The starting design was a helical minibinder of 65 residues, modelled with its second and third helices lying across the β-strands of its target, an Activator of Hsp90 ATPase homologue 1/2-like C-terminal domain-containing protein from Bradyrhizobium. All structures and binding effects described here were computed, not measured.

Target sequence: MRDASQTDRTHSAARLIRATQDAIYDAFIQPEKLVRWLPPDKASGEIRHFDPREGGRFEIVLTFALAPGKSSEHEDVVRGHFLRILPGKLIVQAVDFVSDRPEFAGTMTMTWALSAAADGTLVSLLAENVPVGISRADHELGMASTLENLARHVE

Starting binder sequence: MMTTKEMIEEIEKLIKFKNQSGPGKRIALVLEGIKSVMREALQNGEELSDDIVEYLEGAIEMLKQ

The predicted pose of the binder on its target:
Amino acid sequence: MRDASQTDRTHSAARLIRATQDAIYDAFIQPEKLVRWLPPDKASGEIRHFDPREGGRFEIVLTFALAPGKSSEHEDVVRGHFLRILPGKLIVQAVDFVSDRPEFAGTMTMTWALSAAADGTLVSLLAENVPVGISRADHELGMASTLENLARHVE
Amino acid sequence: MMTTKEMIEEIEKLIKFKNQSGPGKRIALVLEGIKSVMREALQNGEELSDDIVEYLEGAIEMLKQ
Repeated sequence: MRDASQTDRTHSAARLIRATQDAIYDAFIQPEKLVRWLPPDKASGEIRHFDPREGGRFEIVLTFALAPGKSSEHEDVVRGHFLRILPGKLIVQAVDFVSDRPEFAGTMTMTWALSAAADGTLVSLLAENVPVGISRADHELGMASTLENLARHVE
Repeated sequence: MMTTKEMIEEIEKLIKFKNQSGPGKRIALVLEGIKSVMREALQNGEELSDDIVEYLEGAIEMLKQ
């Protein structure tokens, strides 16, 4: 892969989910529900802090399963705060990965847009200023997996 | 700083541009979702805060590249 361009640092996913905007929003703001769908396939989650209001802070640990032959588990620790919440419609988060490695440095912005569609809700995810160490292909697969898990949770 | 209506117009132009390619169509679909949220706010007379307008302005500019 060549060095990052603007497109390489902007990652996206979207899915039509056959549930109401309110049901999807509720599954996001209740941490006991969120932890069940937010981790992509083959990962689990733990919510350390979660205050779903503008300015509220969060910290979430994603633990990825190890394949045979690996020496340790892999964790992503993400923390940040909510920049904007329009209930049932829009959630914007400032997100940092807790890491000493410079390729994961910086603050990315996650936007969740929930919009009405004929037979459900279009859930749109936009990640901007994604750290350069995060592969677009891998991250978009993870985002799509998360949206599939959300669909299974609320449909 | 753009008004909500001006931002919707910019998003519409960007959607047309992104729909010209396969990878762009995924981004265009995300932009349709964002546009729908903004249109609902406009229809209901809701003001988006200056912070969210600034965020969306930056996102639109980044996606033009």

On binder helix 2, Arg26 formed a salt bridge with the target's Glu140, Leu29 rested on Ala14 and Leu122, Val30 on Ser124 and Leu126, and Val37 on Lys89. That lysine also paired with Glu46 in the binder's next loop. On helix 3, Ile52 leaned against the target's Arg84 and Met62 against Gln6, while Tyr55 covered Val92, Thr109 and Thr111 and hydrogen-bonded to Thr111 and Glu128.

The first round, E47Q, removed the charge from a binder loop residue that had no lasting contact with the target. The prediction, in short, was no change in binding. Gln47 found no partner either, suggesting that this charge mattered little, and the starting design was retained.

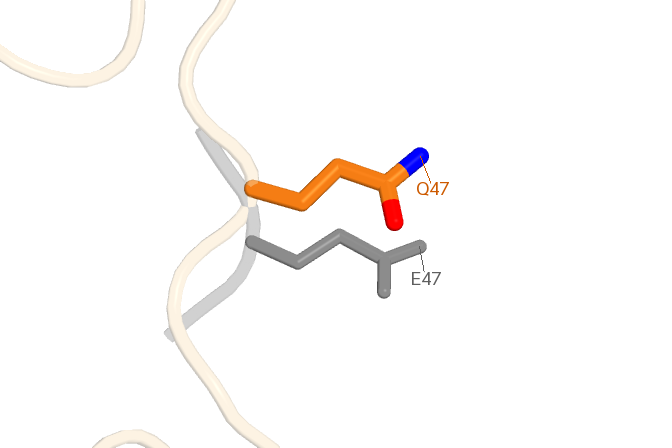
E47Q is shown with the old side chain in gray and the new in orange; target residues, blue in the close-ups, are too distant to appear here. These views use one predicted model apiece and draw its polar contacts as dashes; only those that persist from model to model count as bonds in the text.

R26Y put an aromatic ring on helix 2 in place of the arginine paired with the target's Glu140. Introducing it brought a decline in predicted binding, and Arg26 stayed. The variant could not be placed reliably on the target, so its contacts were uncertain. The likely cost was the salt bridge, which a neutral tyrosine cannot make.

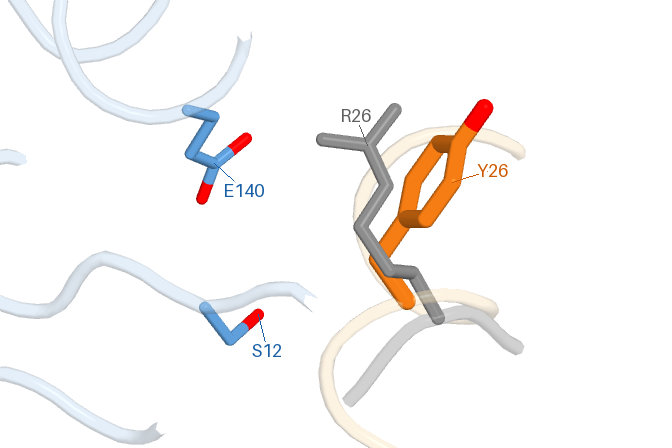
R26Y is shown with target residues Ser12 and Glu140.

G33S added a small side chain where helix 2 grazed the target's Ala113, Ser115, Leu122 and Ser124. Carrying it, the binder was expected to bind like the starting design. Ser33 hydrogen-bonded to the target's Ser115 and Ser124, but those bonds may only have repaid the cost of taking the hydroxyls out of water. Glycine was kept.

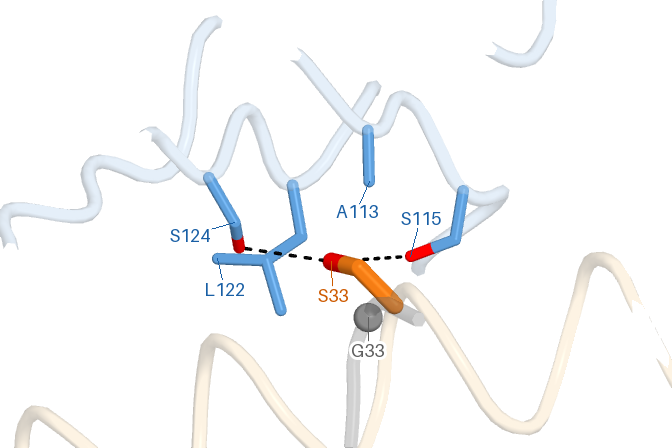
G33S is shown among target residues Ala113, Ser115, Leu122 and Ser124.

A turn further along, S36N enlarged a serine that brushed the target's Ser115. Once it was made, the modelled interaction remained about as strong as before. Asn36 sat more fully against Ser115, apparently too modest a contact to matter, and was not carried forward.

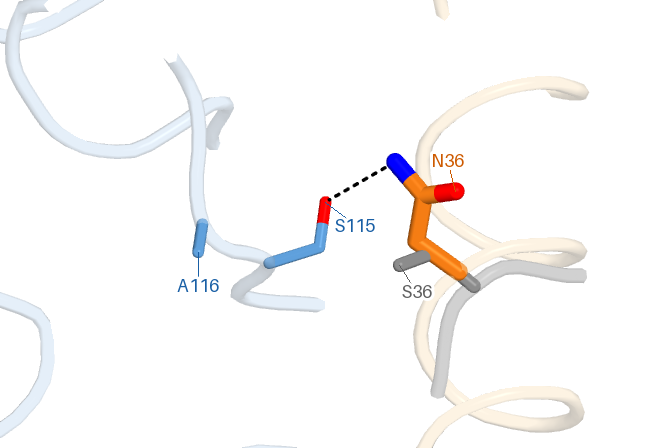
S36N appears beside target residues Ser115 and Ala116.

L48M changed a binder loop residue in glancing contact with the target's Leu86. The computed verdict was that binding probably did not change. Met48 touched Leu86 just as lightly, as might be expected of a nonpolar side chain of similar size, and Leu48 remained.

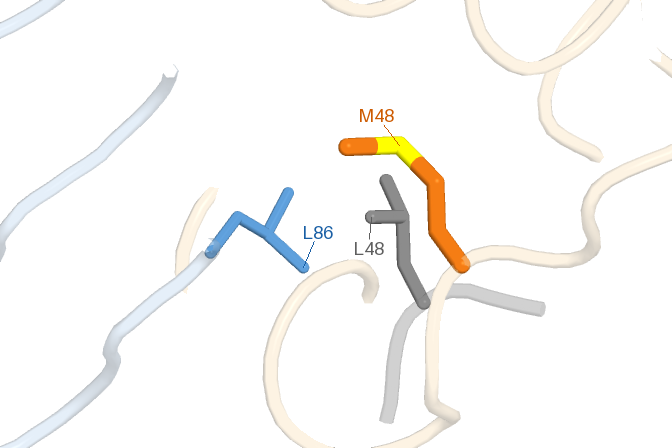
L48M appears beside the target's Leu86.

M62R placed a positive charge near the end of helix 3, where methionine had lain against the target's Gln6. With it came an improvement in predicted binding. Arg62 formed a salt bridge with Glu128 on a target strand, which plausibly outweighed the loss of packing between binder Tyr55 and target Thr109. This variant became the best design so far and the base for the next substitution.

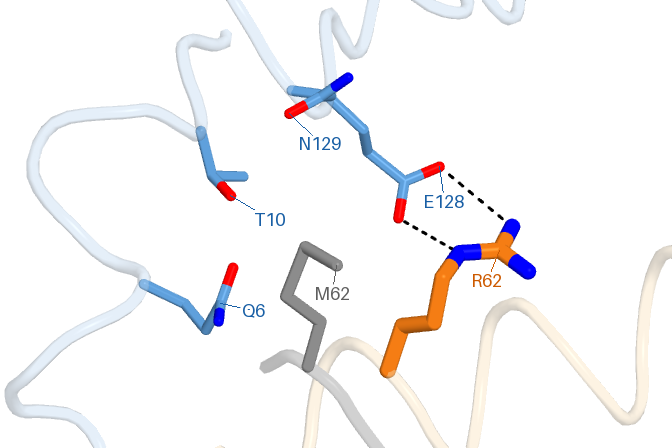
M62R is shown with target residues Gln6, Thr10, Glu128 and Asn129.

K64R exchanged one base for another at the tip of helix 3, where lysine skimmed the target's Arg2. With this substitution, the binder was predicted to match the best design so far. Arg64 held no steady contact, and binder Leu29 eased off target Leu122 without evident cost. The tip seemed to contribute little, and Lys64 was kept.

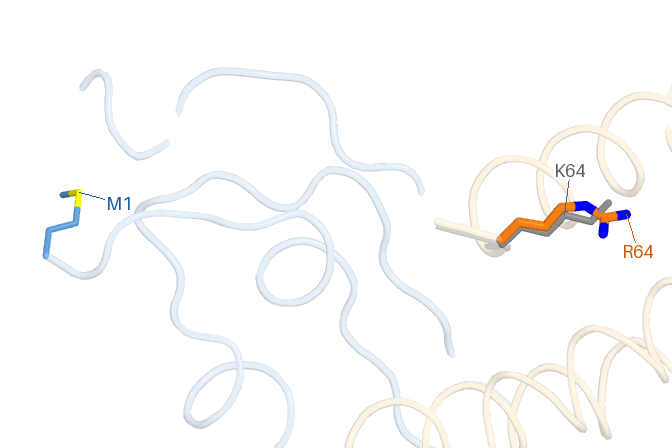
K64R is shown near the target's Met1.

F17Y added a hydroxyl to a ring on helix 1 that only just reached the target's Arg2. After the change, the computed strength of the interaction was preserved. Tyr17 had no persistent partner, consistent with a position outside the main binding face, and was not adopted.

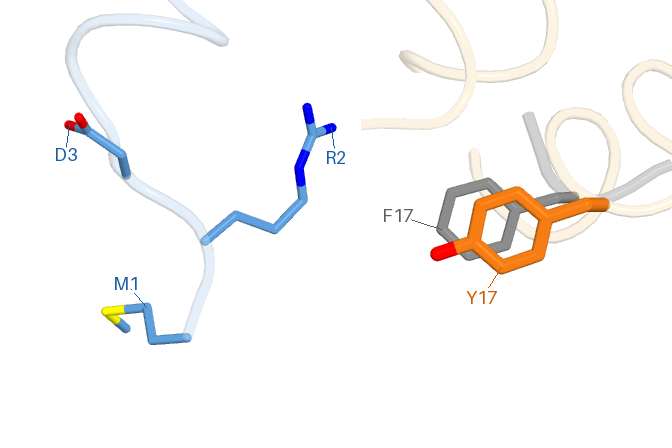
F17Y appears with target residues Met1, Arg2 and Asp3.

I34R put a long, charged side chain on helix 2, where isoleucine lightly touched the target's Ala113. The short answer was far worse predicted binding. No trustworthy pose emerged, and Ile34 stayed. Its faint target contact did not explain so large a loss; perhaps isoleucine supported the binder's own helical packing, or arginine could not be accommodated in a sheltered space.

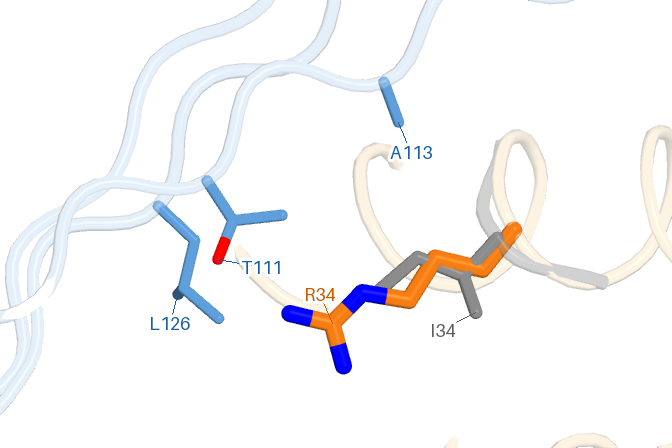
I34R is laid onto the earlier design's pose, with target residues Thr111, Ala113 and Leu126.

K64Q returned to the binder lysine bordering the target's Arg2 and removed its charge. Introducing it produced no shift in predicted binding. Gln64 made no lasting contact; elsewhere, binder Glu40 gained a hydrogen bond to the backbone of target Ala116, and binder Leu29 lost its packing against Leu122. Lysine, arginine and glutamine appeared interchangeable here, and lysine remained.

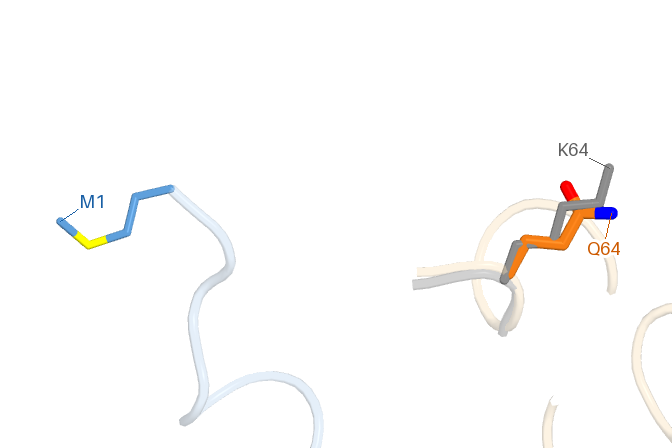
K64Q is shown near the target's Met1.

L29V shortened the helix 2 residue that rested on the target's Ala14 and Leu122. Carrying it, the binder was predicted to bind better than the best design so far, and the substitution joined M62R. Val29 only grazed Ala14, Leu122 and Ser124, so the contacts did not account for the gain. A smaller side chain may have let the helix settle more comfortably on the strands.

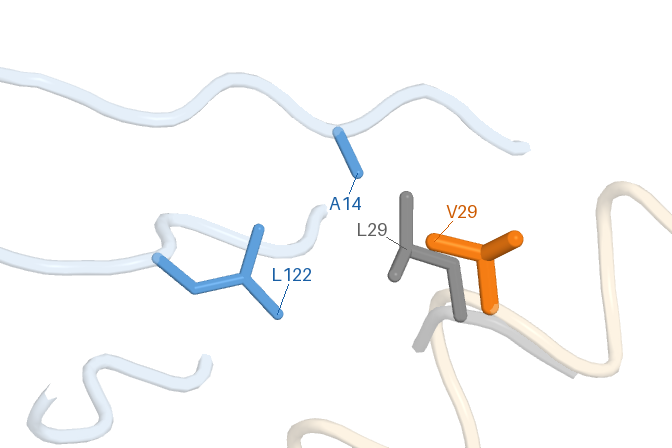
L29V appears against target residues Ala14 and Leu122.

Next door, V30E put an acid in place of the valine seated on the target's Ser124, Leu125 and Leu126. Once it was made, the modelled interaction was severely undermined, and no dependable binding pose was found. A carboxylate pressed onto this largely nonpolar patch would probably lose its water without gaining a countercharge. Val30 was retained.

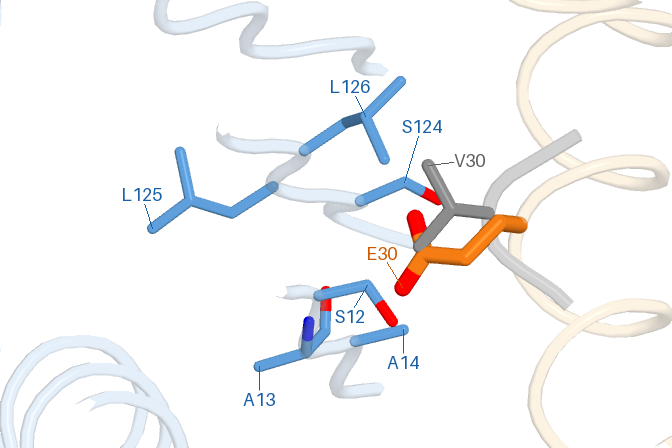
V30E is shown with target residues Ser12 to Ala14 and Ser124 to Leu126.

A59L enlarged a helix 3 alanine that had no regular contact with the target. In brief, the prediction was better binding. Leu59 just reached the target's Leu126 and Glu128, and may have filled spare room at the interface or steadied the binder's helices. It was carried forward with L29V and M62R.

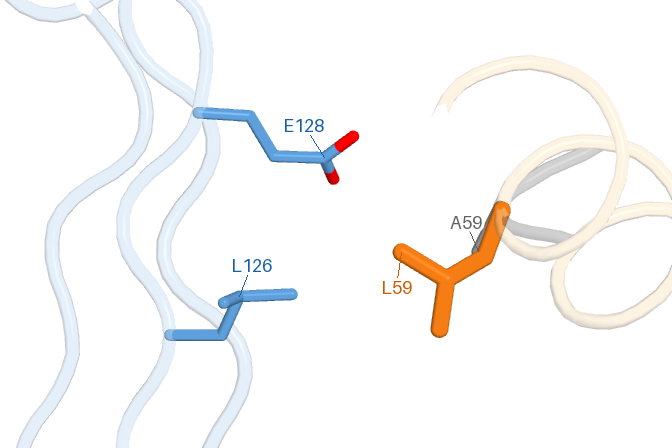
A59L appears with target residues Leu126 and Glu128.

I27T made a helix 2 residue smaller and more polar where it lay against the target's Thr10. Introducing it left expected binding about where it was. Thr27 hydrogen-bonded to the target's Ser12, against which binder Val30 now also packed. Polar contact seemed to replace nonpolar contact at even value, and Ile27 stayed.

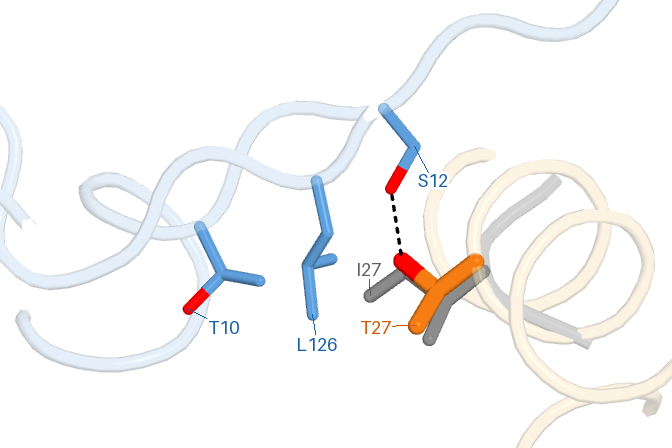
I27T is shown with target residues Thr10, Ser12 and Leu126.

D51E lengthened an acid early in helix 3. The aspartate packed against the target's Arg84 and made a backbone hydrogen bond with it, but also lay near the like charge of the target's Glu54. With glutamate, the binder was computed to bind like the best design so far. Glu51 kept the Arg84 contacts and escaped the neighbouring acid, suggesting that the repulsion had cost little. Asp51 remained.

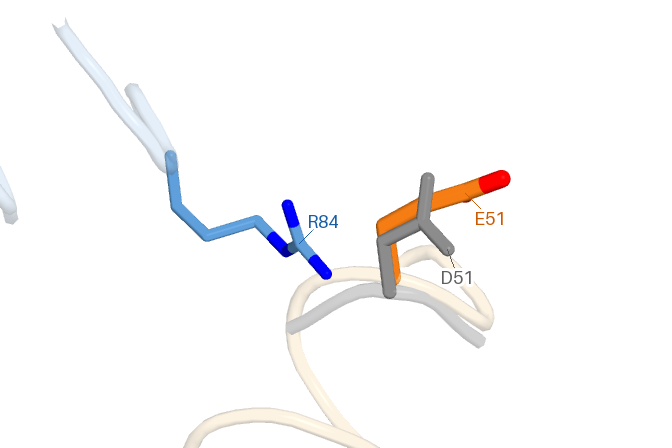
D51E appears beside the target's Arg84.

L48Y and R62K came in the same round, changing the loop leucine that brushed the target's Leu86 and the helix 3 arginine paired with its Glu128. Once both were made, the predicted interaction was greatly weakened, and neither was kept. Yet Tyr48 packed against Leu86, Lys62 lay along Glu128 with the salt bridge intact and hydrogen-bonded to target Asn129, and binder Val37 reached target Ser115. A salt bridge between the binder's Glu54 and the target's Arg84 was lost, which may have contributed, but the decline could not be assigned to either substitution alone.

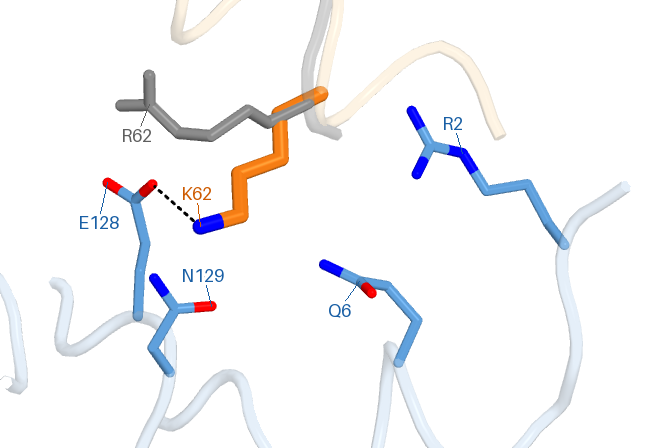
R62K is shown with target residues Arg2, Gln6, Glu128 and Asn129.

G33F set a large ring at the helix 2 glycine that skimmed the target's Ala113, Ser115, Leu122 and Ser124. The computed verdict was much worse binding, and glycine stayed. Phe33 pressed against the target's Ala14, Leu122, Val123 and Ser124, while binder Glu54 again lost its bridge to target Arg84. Since serine had been tolerated, bulk was the likely problem, with the ring perhaps wedging the binder out of its preferred position.

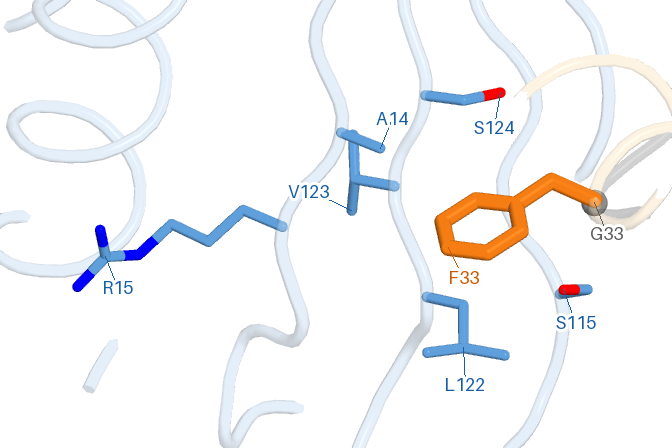
G33F appears among target residues Ala14, Arg15, Ser115, Leu122, Val123 and Ser124.

V37I and S49P were made together, enlarging the helix 2 valine that rested on the target's Lys89 and replacing a loop serine with no steady partner. Introducing the pair improved predicted binding, and both were kept. Ile37 spread across the target's Lys89, Ala113, Leu114 and Ser115, while binder Pro49 and Ile52 settled against Leu86. The binder gave up the packing of Val30 on Leu126, the hydrogen bond from Glu40 to the Ala116 backbone, and the salt bridge from Glu46 to Lys89. Broader packing and a stiffer loop may have outweighed these losses, although neither substitution was tested alone.

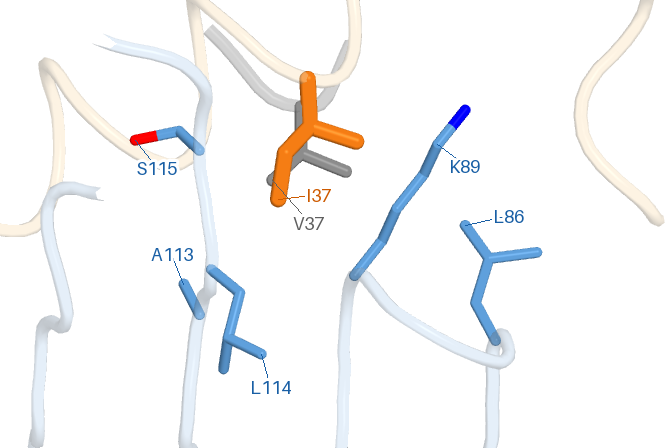
V37I is shown with target residues Leu86, Lys89, Ala113, Leu114 and Ser115.

The best design overall carried L29V, V37I, S49P, A59L and M62R. Its interface was confidently modelled, and it was predicted to bind far better than the starting design.

Final binder sequence: MMTTKEMIEEIEKLIKFKNQSGPGKRIAVVLEGIKSIMREALQNGEELPDDIVEYLEGLIERLKQ

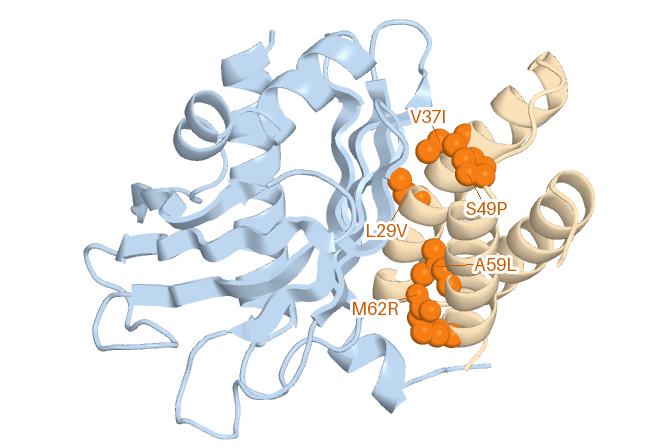
The whole final complex is shown with the target in pale blue, the binder in pale orange and the side chains that differ from the start as orange spheres.

Against this target, the predictions favored a closely fitting, mostly nonpolar face with salt bridges around it. On binder helix 2, that meant compact valines at positions 29 and 30, glycine or serine at 33, and isoleucine at 34. Ile37 and Pro49, favored as a pair, joined Ile52 in covering the target around Leu86, Lys89 and Leu90. On helix 3, leucine was preferred to alanine at 59, and Tyr55, never varied, lay over the target's Arg84, Leu90, Val92 and Thr111. The binder's Arg26, Glu54 and Arg62 met opposite charges on the target's Glu140, Arg84 and Glu128, respectively.

The predictions were indifferent to the modest changes tried at binder positions 17, 27, 36, 47, 51 and 64. They argued against replacing Arg26 with tyrosine, combining Tyr48 with Lys62, placing an acid at 30 or an arginine at 34, and forcing a bulky ring into position 33. Added contacts were no guarantee of better predicted binding, which seemed to depend more on side chains that fitted the space and matched the local charge.